Engineer: The target is a DUF5640 domain-containing protein from Dyadobacter.

Target sequence: MKQILIILLGFFIISCSGNSQGDSVKNKYVGEWDKVKGKASTLTIYEENDGLFLKYSKGDKYPLKFEKEGNYYSAVTGFGATPLLIENNVLEINGTKYQKR

Starting minibinder: SIAKEIIEVLEKLLKELRKKANEDDDGDKYDELIFIINQAITKIKKSGENIPEILRDLVDQLSDSIDDDFPENIQELIKVLKKLAKKIEKNS

Predicted starting complex, target first:
Amino acid sequence: MKQILIILLGFFIISCSGNSQGDSVKNKYVGEWDKVKGKASTLTIYEENDGLFLKYSKGDKYPLKFEKEGNYYSAVTGFGATPLLIENNVLEINGTKYQKR
Amino acid sequence: SIAKEIIEVLEKLLKELRKKANEDDDGDKYDELIFIINQAITKIKKSGENIPEILRDLVDQLSDSIDDDFPENIQELIKVLKKLAKKIEKNS
Repeated sequence: MKQILIILLGFFIISCSGNSQGDSVKNKYVGEWDKVKGKASTLTIYEENDGLFLKYSKGDKYPLKFEKEGNYYSAVTGFGATPLLIENNVLEINGTKYQKR
Repeated sequence: SIAKEIIEVLEKLLKELRKKANEDDDGDKYDELIFIINQAITKIKKSGENIPEILRDLVDQLSDSIDDDFPENIQELIKVLKKLAKKIEKNS
């Protein structure tokens, strides 16, 4: 049992030394995103002053809030926050899907 | 209820915006409005007491964002929302 525990801790230490979970999550979001269906539409997620922002190409920018419980970002307005969920490099906002460029 | 009427008009507005977002070459402006309206619907469903304020803030933002270049049916739905906002304030 102690030998197995040492090996698992060693693997965790080696694996974690090259990974930052915060940077990994941000990297999934940052970039330009193209709408999957319908007419071409783009939005940009970018880092500014240690925060993330969502910008519609001809619209306003919105700050992103990190949701610690689910390890994802939400886009914030005066009305609240909308989850920005990414699965298989597809970003989904209220049923609208975007693919990273 | 008045809250249900508001949500029904907002969901009809969302349907028309989604239709235009799929049809027009400039879909970005519709997708941003869809994003804002969905947040407002969620807030109205969660708020029992602040609905007049939420609707006023939404109507103000939509009026600033939706100009004469938008389809007539979308402009008419904004006018319906304005009338509902006045109605709910009279009854408050």

Analyst: All structures and binding outcomes here are computed predictions, not measurements.

Engineer: Round one makes D28E and D31E in the binder's second helix. What happens?

Analyst: Predicted affinity is essentially unchanged, so the starting design remains the baseline. E31 keeps the salt bridge to target K35, and E28 the hydrogen bond to target S57. Both stop bonding to target S41, while binder N22 gains a bond to K35.

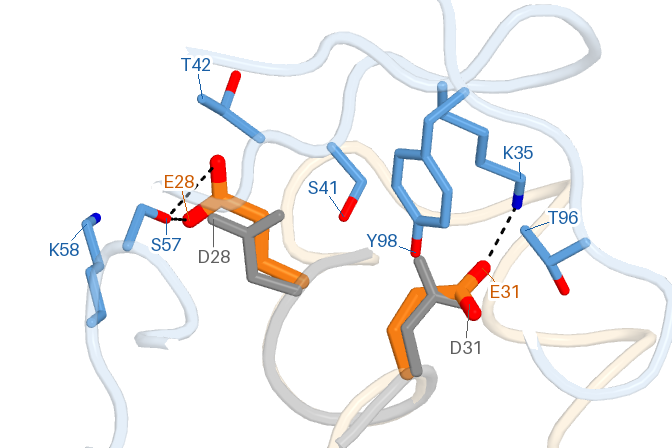
D28E and D31E near target K35, S41 and S57, with old side chains gray, new ones orange and target residues blue. Throughout, dashed lines are the polar contacts of just the one model drawn; only those that persist from model to model count as bonds in the text.

Engineer: What about D31L with I34V, in the same helix?

Analyst: The pair is predicted to bind better and becomes the baseline. L31 gives up the salt bridge to target K35 and the bond to S41, resting against K35 instead. Lysine's long hydrocarbon stem may suit a nonpolar neighbor. V34 grazes target N94, where isoleucine had no stable contact. Neither change can take sole credit.

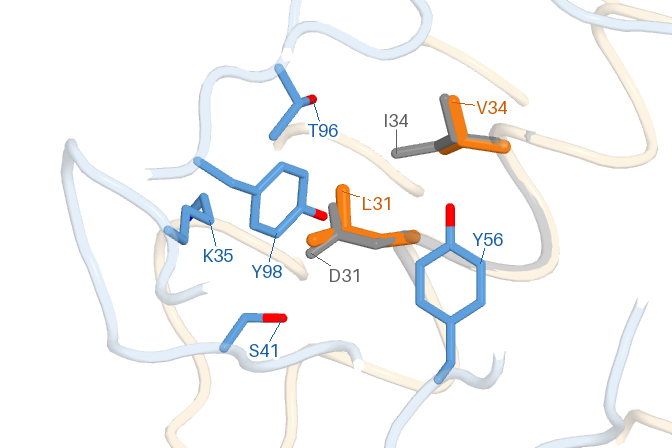
D31L and I34V with target K35, S41 and Y56.

Engineer: And E32N alone?

Analyst: Predicted affinity decreases, so we keep E32. The glutamate lies against target Y56, G59 and Y62 and hydrogen-bonds to Y62 and the D60 backbone. Asparagine retains only the Y56 packing and Y62 bond. Lost reach seems to outweigh removing a negative charge near D60.

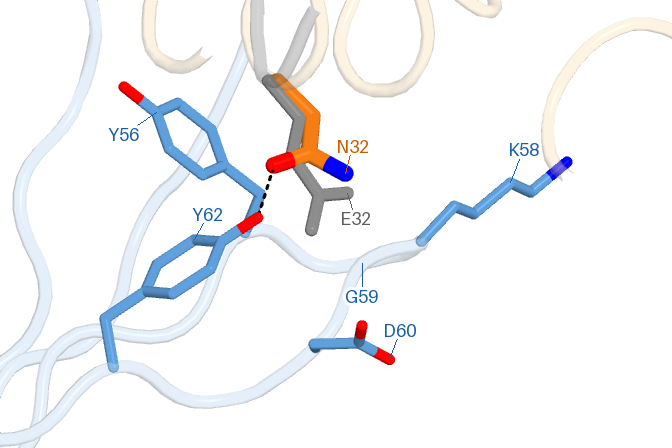
E32N with target Y56, G59, D60 and Y62.

Engineer: How do E23I in helix one and Q39A in helix two fare?

Analyst: They are predicted to bind about as well as the baseline, which stays. Binder position 23 only brushes target K39 either way. Alanine loses Q39's hydrogen bonds to target T77, T82 and the A75 and G80 backbones. Those bonds may be worth little, or new contacts, such as binder F35 against target I93, may compensate.

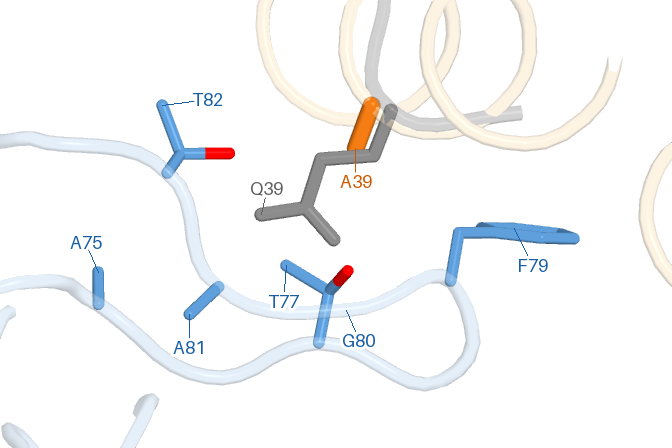
Q39A with target A75, T77, G80 and T82.

Engineer: What do L31Y and N38S do in helix two?

Analyst: They are predicted to destabilize the complex severely and are dropped. In the baseline, L31 rests on target K35 and N38 on target N94. The variant has no reliable modelled placement, so crowding by tyrosine or lost contact from serine are only guesses.

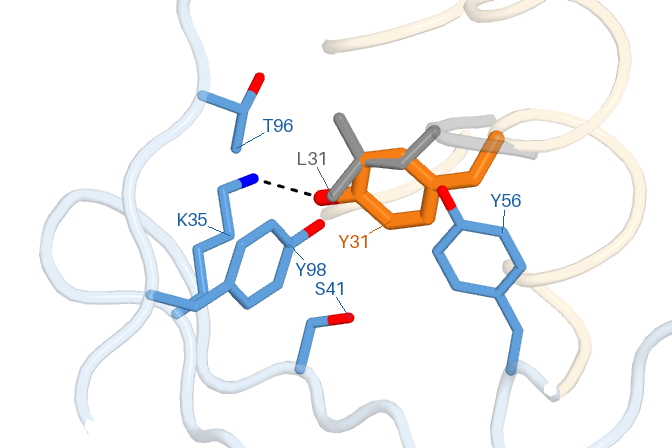
L31Y with target K35, S41 and Y56.

Engineer: Next come D24Q, in the loop before helix two, and I36F, within that helix.

Analyst: Predicted affinity falls sharply, and the baseline holds. F36 meets the same target residues as isoleucine, Y62, T77 and F79, and position 24 remains peripheral. However, binder D25 loses its salt bridge to target K39, and binder D28 shifts toward target Y56. The bulkier ring may displace the helix, though D24Q could contribute.

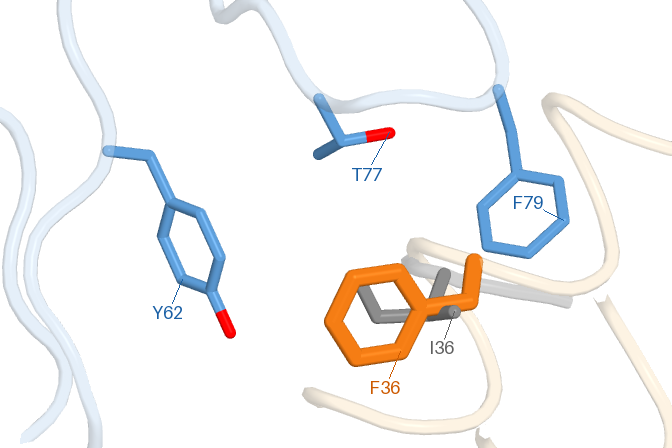
I36F with target Y62, T77 and F79.

Engineer: Suppose Q39A comes with the loop change D68P?

Analyst: There is no real change in predicted binding, and neither is adopted. Binder position 68 has no lasting contact with the target. A39 again only skims target T77, F79 and T82, reinforcing the impression that glutamine's bonds are dispensable.

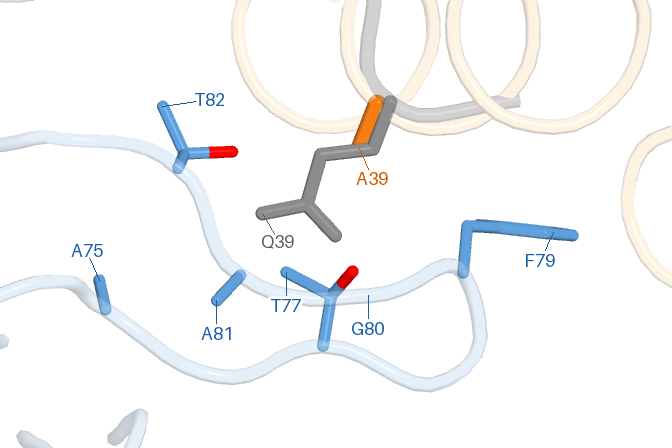
Q39A with target T77, F79 and T82.

Engineer: What about A21M in helix one with D28N?

Analyst: That variant is predicted to bind far worse and is discarded. Baseline A21 sits just within reach of target K35 and K39, while D28 bonds to target S41 and the T42 backbone. The variant's placement is too uncertain to say whether added bulk or lost charge matters.

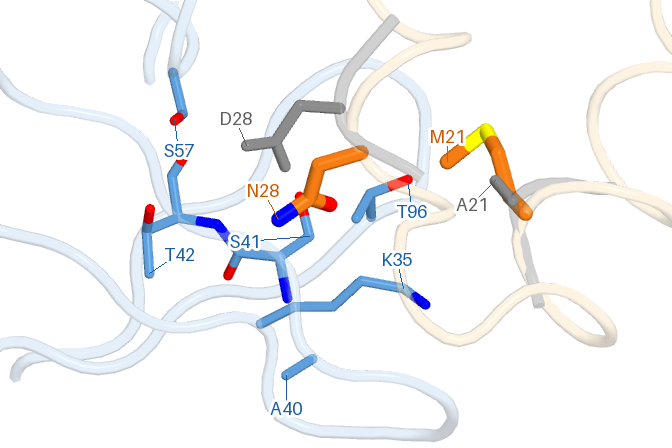
D28N and A21M laid onto the earlier design's pose, with target K35, S41 and T42.

Engineer: And E32S with D57E, in helix three?

Analyst: Predicted affinity drops steeply, so both are set aside. S32 loses glutamate's packing and hydrogen bonds, leaving a faint contact with target Y62. Binder position 57 lies against target F79 either way. As with asparagine, a short residue at 32 is a plausible cause, but it isn't isolated here.

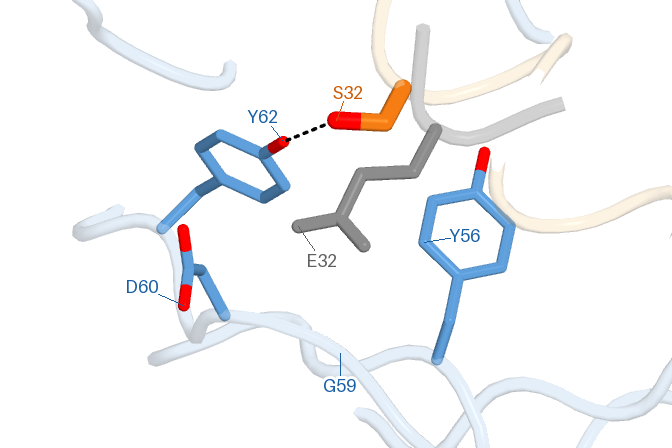
E32S with target Y56, G59, D60 and Y62.

Engineer: What does F35L with Q39A give in helix two?

Analyst: Together they are predicted to stabilize the complex, and they enter the baseline. L35 leaves target Y56 but still packs against Y62, A75, T77 and T82. A39 nestles against target T77, G80 and A81, and both binder backbones now hydrogen-bond to T82. Binder R18 also gains a bond to target N94. Smaller side chains may let the helix settle closer. Since Q39A was neutral in other pairings, F35L or the combination probably matters.

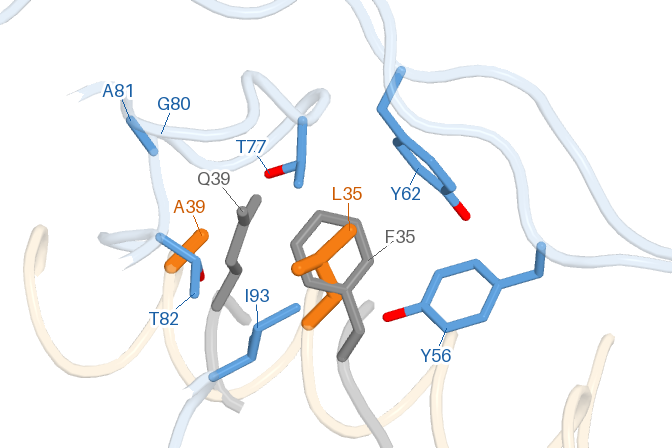
F35L and Q39A with target Y62, T77, G80, A81 and T82.

Engineer: Then V34I with L35Q?

Analyst: Predicted binding is much worse, so V34 and L35 stay. They pack against target N94 and the Y62 patch, respectively. No dependable arrangement emerges for the variant, but burying a polar amide in leucine's place could be costly.

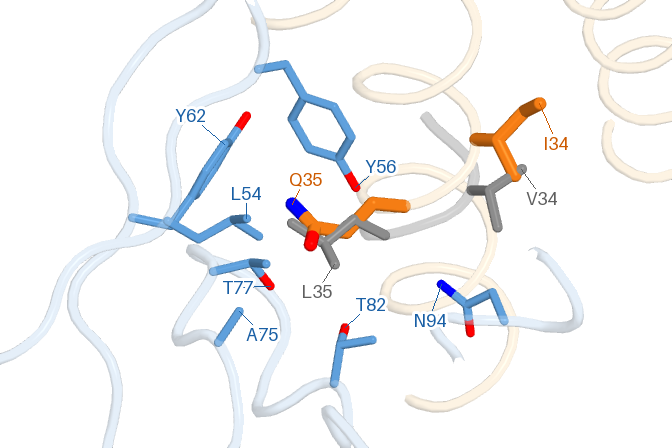
L35Q and V34I with target Y62, A75, T77, T82 and N94.

Engineer: How about I36L by itself?

Analyst: It is predicted to bind worse and isn't kept. Isoleucine touches target T77 and F79, leucine only F79, and binder R18 loses its bond to target N94. The two are the same size, so branching near the backbone probably fits this spot better.

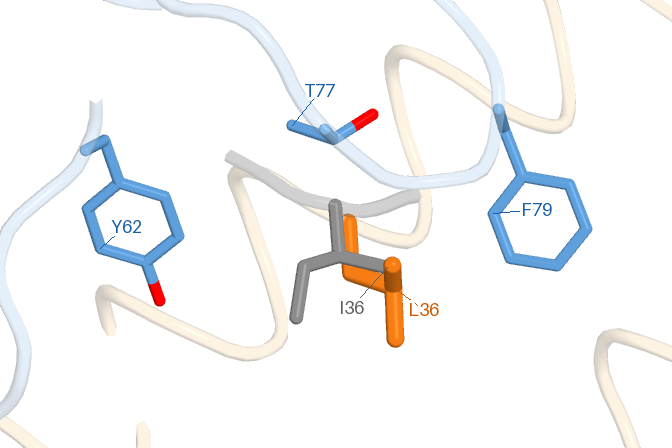
I36L with target Y62, T77 and F79.

Engineer: And I54F, in helix three?

Analyst: Predicted affinity increases, and F54 joins the baseline. Isoleucine scarcely reaches target F79, whereas phenylalanine packs against it. A larger aromatic surface likely covers that loop's ring better, even though binder A40 loses contact with it.

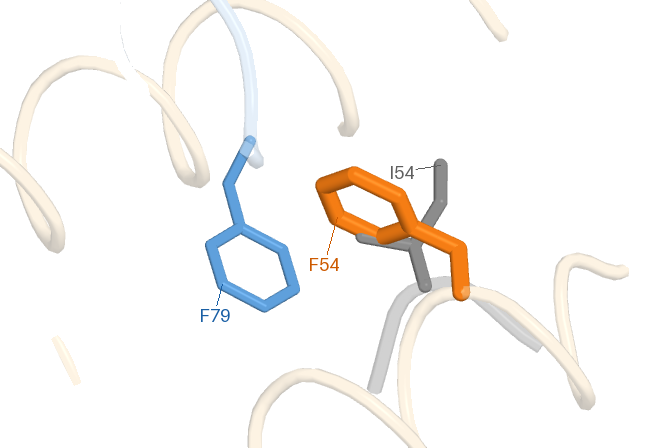
I54F with target F79.

Engineer: What follows from K43M in helix two with F54V?

Analyst: The pair is predicted to destabilize the complex, so K43 and F54 remain. M43 makes fuller contact with target F79 than lysine does, and V54 still touches it. The contacts alone don't explain the decline, though it fits a preference for a large ring at 54.

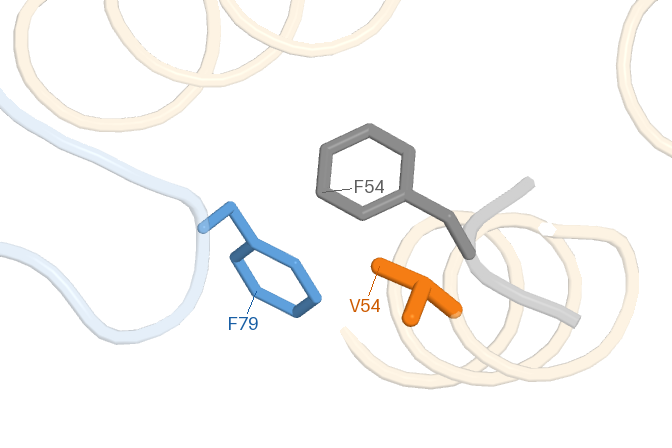
F54V with target F79.

Engineer: What does D28N do alone?

Analyst: Predicted affinity holds steady, and we retain D28. Asparagine preserves the bond to target S41 and the packing on Y56, exchanging bonds to the target's S57 and K58 backbones for one to the T42 backbone. Charge seems unnecessary here. That casts suspicion on A21M in the earlier pairing, although the baseline has since changed.

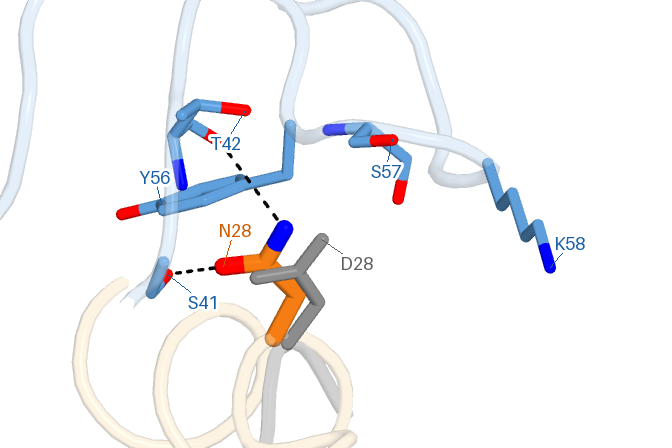
D28N with target S41, T42, Y56, S57 and K58.

Engineer: And L14F in helix one with D57E?

Analyst: They are predicted to bind worse, and neither is carried forward. F14 presses on target N94, which leucine only grazes, while binder R18 loses its bond there and binder N22 leaves target G38. E57 still meets target F79. The new ring may disturb helix one, but D57E can't be cleared.

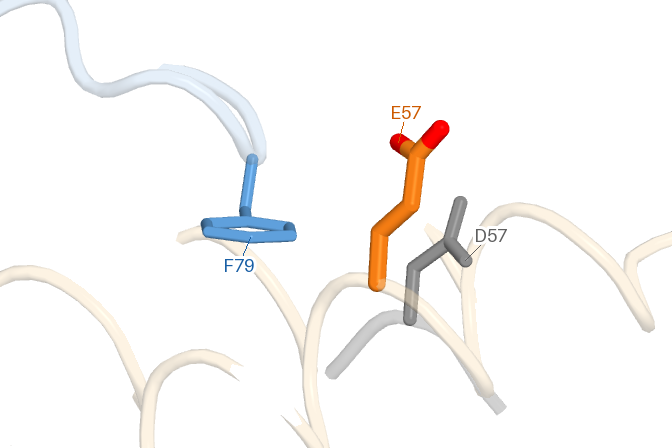
D57E with target F79.

Engineer: What about the loop change D26E with E32I?

Analyst: Predicted binding is about level, leaving the baseline in place. Binder position 26 stays at the fringe of target K58. I32 keeps only the packing against target Y56. Perhaps its nonpolar bulk, along with removing the charge near target D60, offsets the lost bonds in a way asparagine and serine could not.

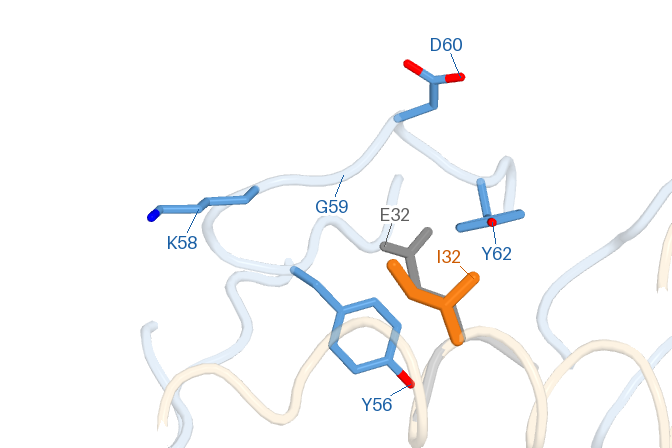
E32I with target Y56, G59, D60 and Y62.

Engineer: Which design comes out best overall?

Analyst: The one carrying D31L, I34V, F35L, Q39A and I54F, which is predicted to bind far better than the start, with a confidently modelled interface.

Final sequence: SIAKEIIEVLEKLLKELRKKANEDDDGDKYLELVLIINAAITKIKKSGENIPEFLRDLVDQLSDSIDDDFPENIQELIKVLKKLAKKIEKNS

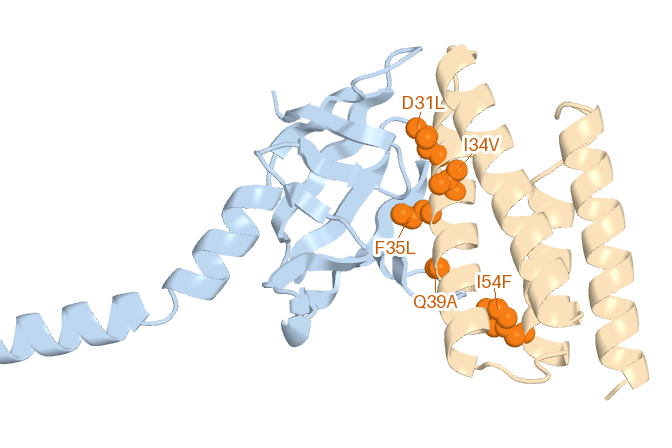
The final complex, with the target pale blue, the binder pale orange and side chains that differ from the start as orange spheres.

Engineer: So what does this target want from a binder?

Analyst: The predictions favor a compact, largely nonpolar face on helix two: leucine at 31 against target K35 and Y56, valine at 34 beside N94, leucine at 35 on the Y62 patch, isoleucine at 36 by T77, and alanine at 39 close to T82. Several of these arrived in pairs, so their individual worth is uncertain. Target F79 favors an aromatic partner at binder position 54, surrounded by binder D57, L58 and Q61.

Polar contacts border this core, with binder R18 and N38 bonding to target N94, binder N22 to target K35, and binder D25 to target K39. Position 28 accepts aspartate or asparagine, and 32 accepts glutamate or apparently isoleucine.

The predictions argue against short polar residues at 32 and leucine at 36. On the weaker evidence of paired changes, they also disfavor glutamine at 35, valine at 54, and extra bulk at 14, 21, 31 or 36.